Side-chain replacements in a minibinder against quinol monooxygenase YgiN

Our target is the quinol monooxygenase YgiN from Actinomycetota, possibly just one domain of it. The site we are looking at is formed by two helical stretches and the loops that follow them.

Here is the target sequence: MFVLMSIHHPHPEHRAALVDSMHRYGAAILGEAGLVSIRTLADEDSDRLVGLAIFDSREDYERLAPIARAAVADDPFDEWEQVPIDGLRLTEI

And here is our starting binder, 84 residues long: GEEEFFEVLWEGDEEEVVEALEEHFEEEGLDVSEADTEYIARATLNLRKYLKEEGYSEEEFADMARKAVAALARYFIAKAEAAQ

Predicted starting complex, target first:
């Protein structure tokens, strides 16, 4: 199992655009073999958004991630984000 | 045909890719706006750039693009319907 977690802190005026981008990232690979689940989540206690993608393996992540990244490659994350995206690549222990 | 469609996606410039997607969506009965079609075209070109740099074939690209284009079209259609 391989988990990709991204933590976003959007400027309030760009929050909706960032949510749309996160949804397009997931939509590009939804239903592909090797993707277990993908969710866009909002932290109840802050303005943070969390992308959470679970893959069967690192190899599945490596195969699918370029497709998802291509869907959002032109989005101006630097303009939207208050701080750099915090990306975690996680394996089960 | 479908082979010609993916050939245009693999080799065409942005305008040619947009036109191919518009024809494809019309043939499939998918109501995708001009702006959303342009977005899908740019996503296709970004995927193409990456795959060419990594040495993938047109056949491998077509397999990935078929699924991604369909999924993005459905996403944009659903989003537009929710906004009504």
């Amino acid at each position: 199992m391989f988990v990709l977690m991204s933590i976003h802190h959007p400027h309030p005026e760009h929050r909706a655009a960032l949510v749309d981008s996160m949804h397009r990232y997931g939509a590009a690979i939804l239903g592909e073999a090797g993707l277990v689940s993908i969710r866009t989540l909002a932290d109840e206690d802050s303005d943070r958004l969390v992308g959470l993608a679970i893959f069967d393996s690192r190899e599945d992540y490596e195969r699918l991630a370029p497709i998802a990244r291509a869907a959002v490659a032109d989005d101006p994350f630097d303009e939207w984000e208050q701080v750099p995206i915090d990306g975690l690549r996680l394996t089960e222990i | 045909g479908e082979e010609e469609f993916f050939e245009v996606l693999w080799e065409g410039d942005e305008e040619e890719v947009v036109e191919a997607l518009e024809e494809h969506f019309e043939e499939e009965g998918l109501d995708v706006s001009e702006a959303d079609t342009e977005y899908i075209a740019r996503a296709t070109l970004n995927l193409r750039k990456y795959l060419k740099e990594e040495g993938y074939s047109e056949e491998e690209f077509a397999d990935m693009a078929r699924k991604a284009v369909a999924a993005l079209a459905r996403y944009f259609i659903a989003k537009a319907e929710a906004a009504q």

On the target, one stretch presents D20, H23, R24, A27 and A28, with E32 in the loop beyond. The other presents R63, P66, I67 and R69 through V72, followed by loop residues A73, D74 and D75. The binder faces them with its helices 3 and 4.

Bear in mind that every structure and every change in binding here is computed, not measured. Each step makes one replacement in the best binder so far, which we call the template.

Step 1. We begin on helix 4 with L72V, which weakens predicted affinity for the target. The leucine rests against the target's A28 and A71, bridging the two stretches. With valine, the binder cannot be placed reliably, perhaps because the shorter side chain no longer spans that gap.

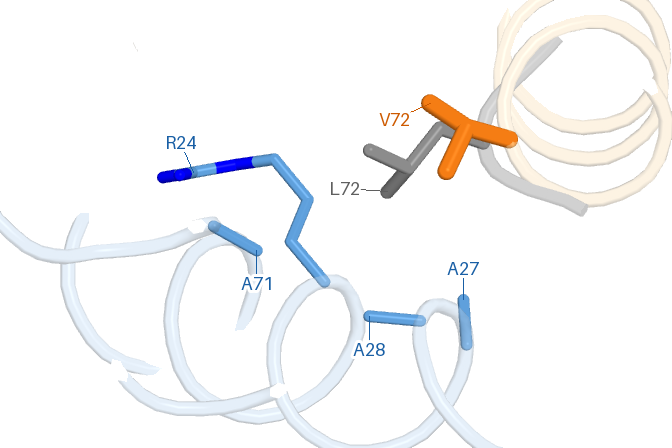
L72V laid onto the template's pose, with the old side chain gray, the new one orange, and target R24, A27, A28 and A71 blue. Only one of the repeated predictions is pictured each time, with dashes for its possible hydrogen bonds; the description keeps to bonds found in a majority of the models.

Step 2. The computed binding outcome for Y75R, compared with the template, is a loss. This helix 4 tyrosine lies across the target's H23, R24 and A27 and hydrogen-bonds to its D20. Arginine leaves the binder's position uncertain. It could in principle pair with the aspartate, but probably cannot stand in for the ring.

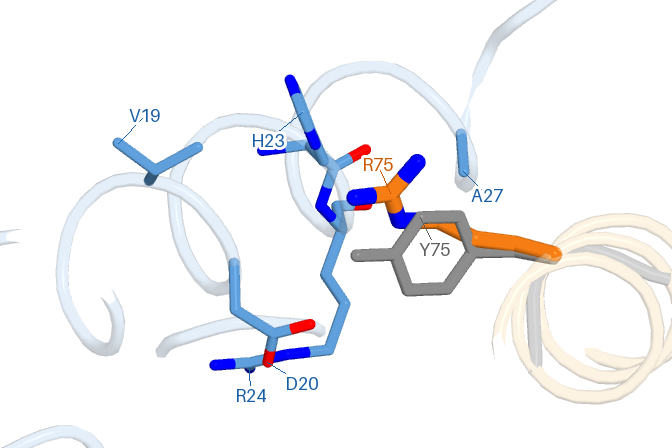
Y75R superimposed on the template's pose, near target D20, H23, R24 and A27.

Step 3. In complex with the target, the F76Y variant is predicted to bind about as favorably as the template. Either ring leans from helix 4 onto the target's R24, so the added hydroxyl seems to contribute little. We keep phenylalanine.

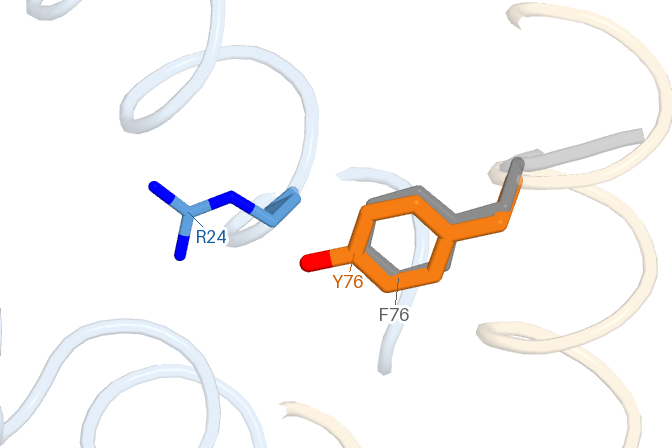
F76Y beside target R24.

Step 4. Next comes K79S, which leaves predicted affinity about where it is. The lysine, further along helix 4, forms a salt bridge with the target's D20, while serine makes no lasting contact. Water may compete well for these charges, making the bridge worth little. The template stays.

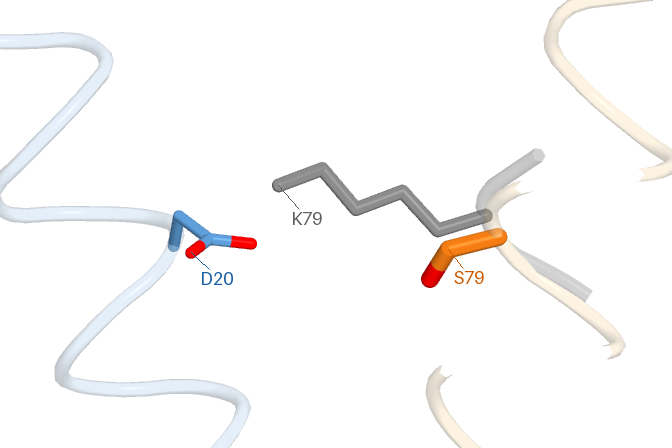
K79S beside target D20.

Step 5. For K79N, the modelled binding outcome against the template is a wash. Asparagine only grazes the target's D20, which again suggests that the salt bridge is dispensable. We carry the lysine forward.

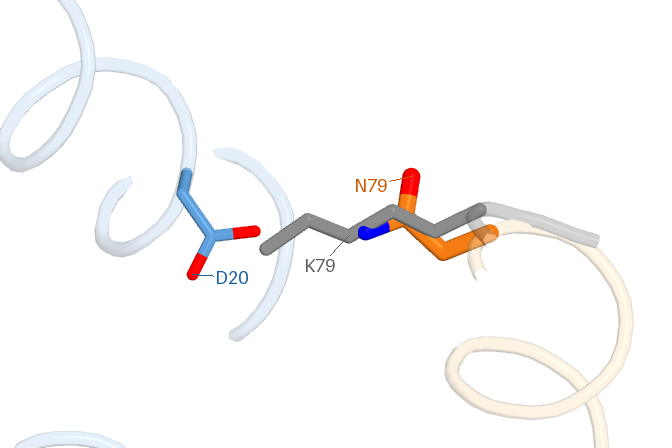
K79N beside target D20.

Step 6. The A43E variant is expected to bind far less favorably than the template. This helix 3 alanine sits against the target's A71, and with glutamate no dependable arrangement of the complex emerges. The likely trouble is a larger, charged group pushed into a snug, nonpolar contact.

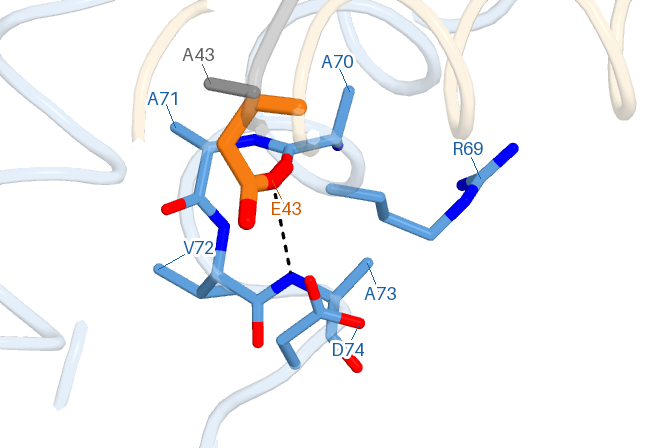
A43E facing target residues R69 through D74.

Step 7. Back on helix 4, Y75K greatly weakens predicted affinity. The tyrosine's contacts with target D20, H23, R24 and A27 give way to an unresolved binding mode. Lysine has no flat face to pack with, and its charge may sit badly beside the target's R24.

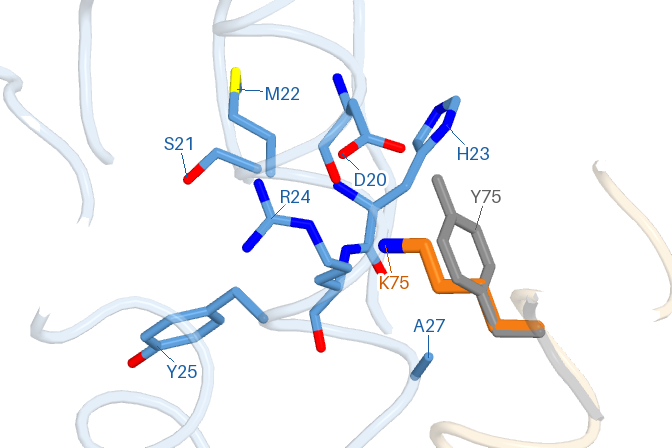
Y75K laid onto the template's pose, with target residues including D20, H23, R24 and A27.

Step 8. Set against the template, L72H comes out as a loss in computed binding. Leucine's contacts are with the target's A28 and A71, whereas the histidine variant has no trustworthy placement. A rigid, polar ring plausibly fits poorly between two methyl groups. Together with valine, this suggests that both shape and nonpolar character matter here.

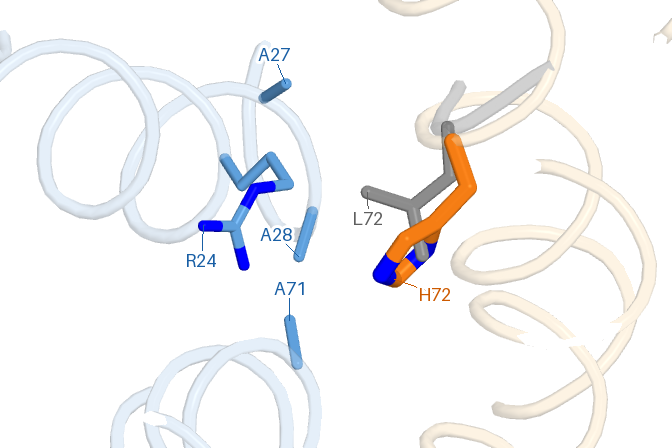
L72H superimposed on the template's pose, among target R24, A27, A28 and A71.

Step 9. In simulations of the complex, the Y75Q variant is predicted to bind less favorably than the template. Again we cannot say where the binder sits. Glutamine is neutral and can form hydrogen bonds, so positive charge alone does not explain the losses at this position. The missing ring over target H23, R24 and A27 is the likelier common cause.

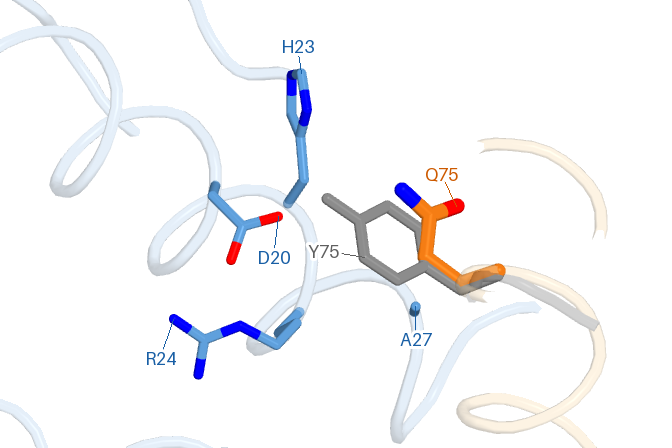
Y75Q laid onto the template's pose, near target D20, H23, R24 and A27.

Step 10. Now take A68M, which greatly improves predicted affinity. From helix 4, the alanine only brushes the target's A28 and I67, while methionine settles against its I67 and A70. Presumably the longer side chain fills an underpacked, nonpolar space. Helix 3 adjusts too: binder L47 shifts from target I67 to P66, and binder Y50 from target P66 to R69. At the target's D74, binder R42 gains packing and binder N46 loses its hydrogen bond. This variant becomes the template.

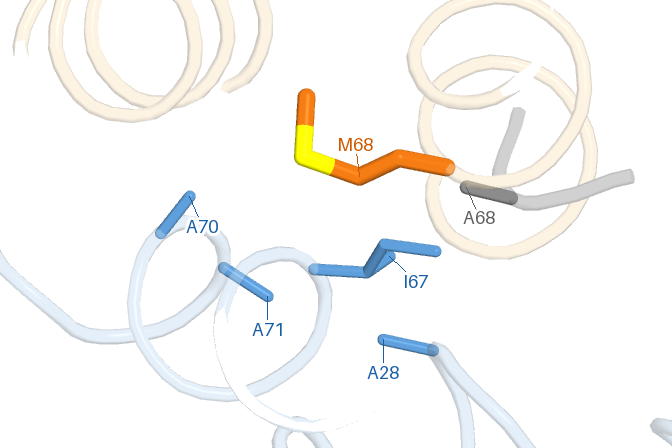
A68M among target A28, I67, A70 and A71.

Step 11. The computed binding outcome for A71G, relative to the new template, is a wash. This is the binder's own A71, on helix 4, and it touches the target's A28. Glycine merely skims the target's A27. Helix 3 trades some contacts, with binder N46 regaining its hydrogen bond to target D74. The methyl group appears optional, though we retain it.

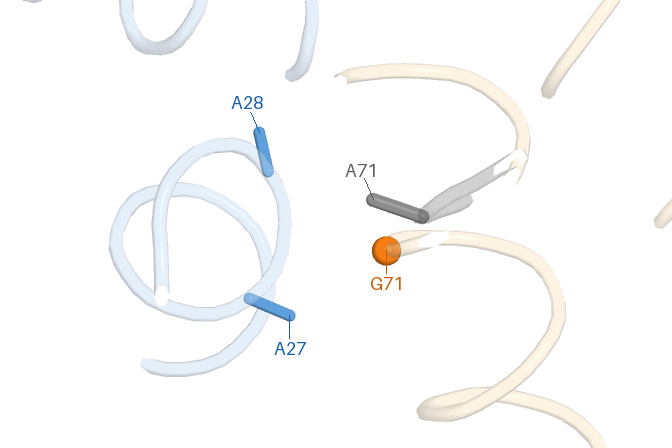
The binder's A71G opposite target A27 and A28.

Step 12. The M68L variant is predicted to bind more favorably than the template. Leucine keeps methionine's contact with target I67 and exchanges target A70 for target A71. Binder Y50 returns to target P66, and both it and binder N46 let go of target A70. A branched, less flexible side chain may fit this space at a smaller cost in freedom of movement. We take this variant as the template.

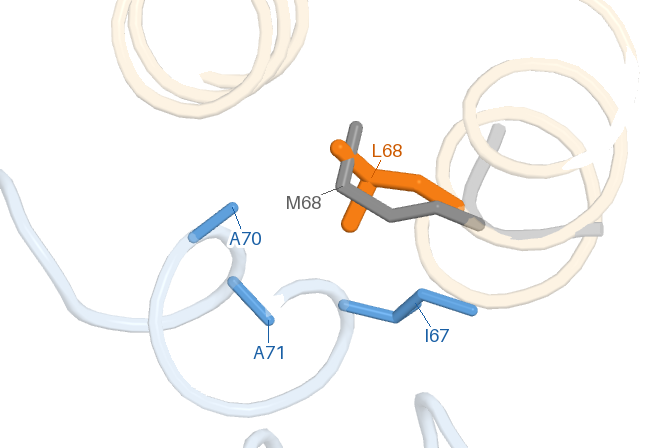
M68L against target I67, A70 and A71.

Step 13. We turn to M64R, which weakens predicted affinity. This helix 4 methionine covers the target's P66 and I67, while arginine holds on to the isoleucine alone. Reduced nonpolar packing is a plausible reason, and the target's nearby R63 may disfavor another positive charge. Methionine stays.

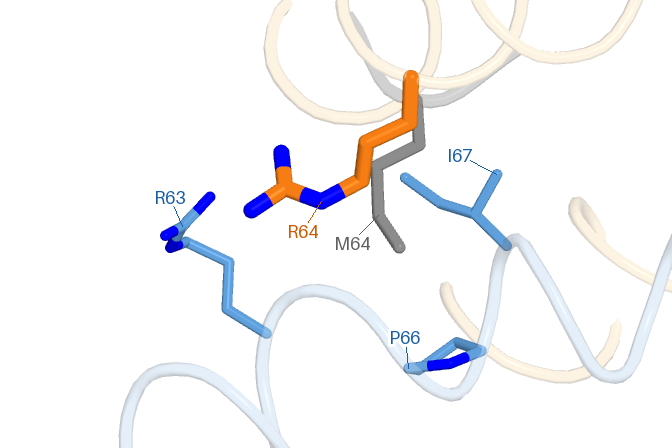
M64R near target R63, P66 and I67.

Step 14. With the template as our comparison, F76W is a wash in modelled binding. Phenylalanine by now scarcely reaches the target's R24, and tryptophan makes fuller contact. Meanwhile binder Y39 moves its packing from that arginine to target D74, so the changes may cancel. The template is unchanged.

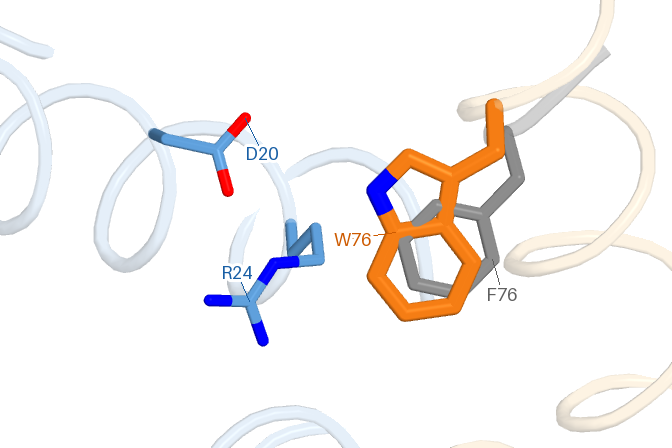
F76W beside target D20 and R24.

Step 15. In the simulated complex, the A71F variant is predicted to bind less favorably than the template. Where the binder's alanine meets only target A28, phenylalanine also reaches target R24 and A27. However, binder K67 loses packing with target E32, binder Y39 and L47 each give up a contact, and binder K79 ends up near the positive charge of target R24. The bulky ring may disturb the surrounding fit, and we keep alanine.

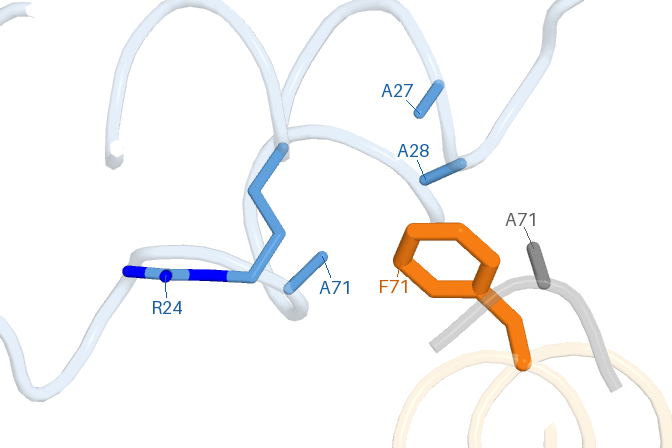
The binder's A71F among target R24, A27, A28 and A71.

Step 16. Consider Y75W, which leaves predicted affinity essentially as is. Tryptophan gives up the tyrosine's hydrogen bonds to target D20, yet still covers target D20, H23, R24 and A27. This suggests that the aromatic surface matters more than the hydroxyl. Tyrosine remains in the template.

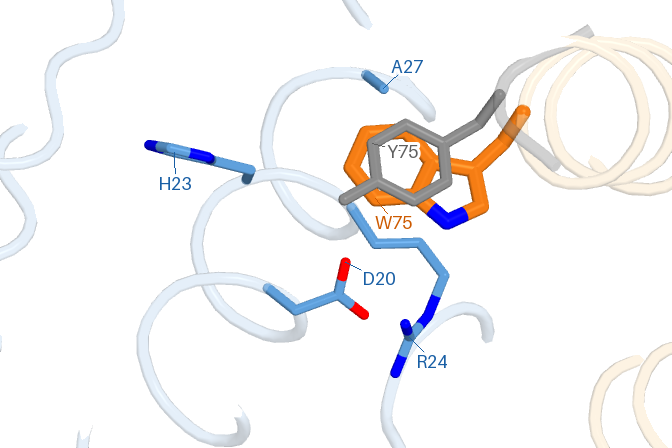
Y75W over target D20, H23, R24 and A27.

Our best design, then, is the one from step 12. It differs from the start only by A68L, reached by way of methionine, and is predicted to bind far better.

Here is its sequence: GEEEFFEVLWEGDEEEVVEALEEHFEEEGLDVSEADTEYIARATLNLRKYLKEEGYSEEEFADMARKLVAALARYFIAKAEAAQ

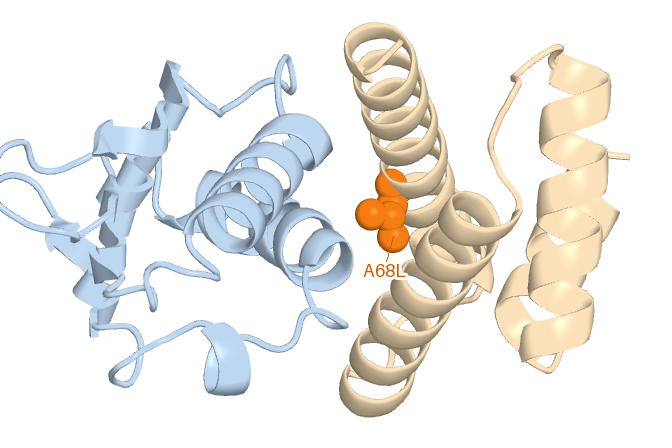
The whole final complex, with the target pale blue, the binder pale orange, and the binder's L68 as orange spheres.

So what does this target want from a binder? The predictions favor a fitted nonpolar surface on helix 4: leucine at binder position 68 against target I67 and A71, leucine at binder position 72 against target R24 and A71, and methionine at binder position 64 over target P66 and I67. They also favor an aromatic ring, tyrosine or tryptophan, at binder position 75, and small residues at binder positions 43 and 71.

Binder position 76 accepts all the aromatic rings tried, and position 79 can do without its salt bridge. In the final model, binder Y39 hydrogen-bonds to target R24 and D75, and binder R42 and K67 pair with target D74 and E32, although no step tests these residues directly.

As for what to avoid in the binder, the predictions argue against long, charged side chains at 43 or 64, a shorter or polar one at 72, bulk at 71, and giving up the ring at 75.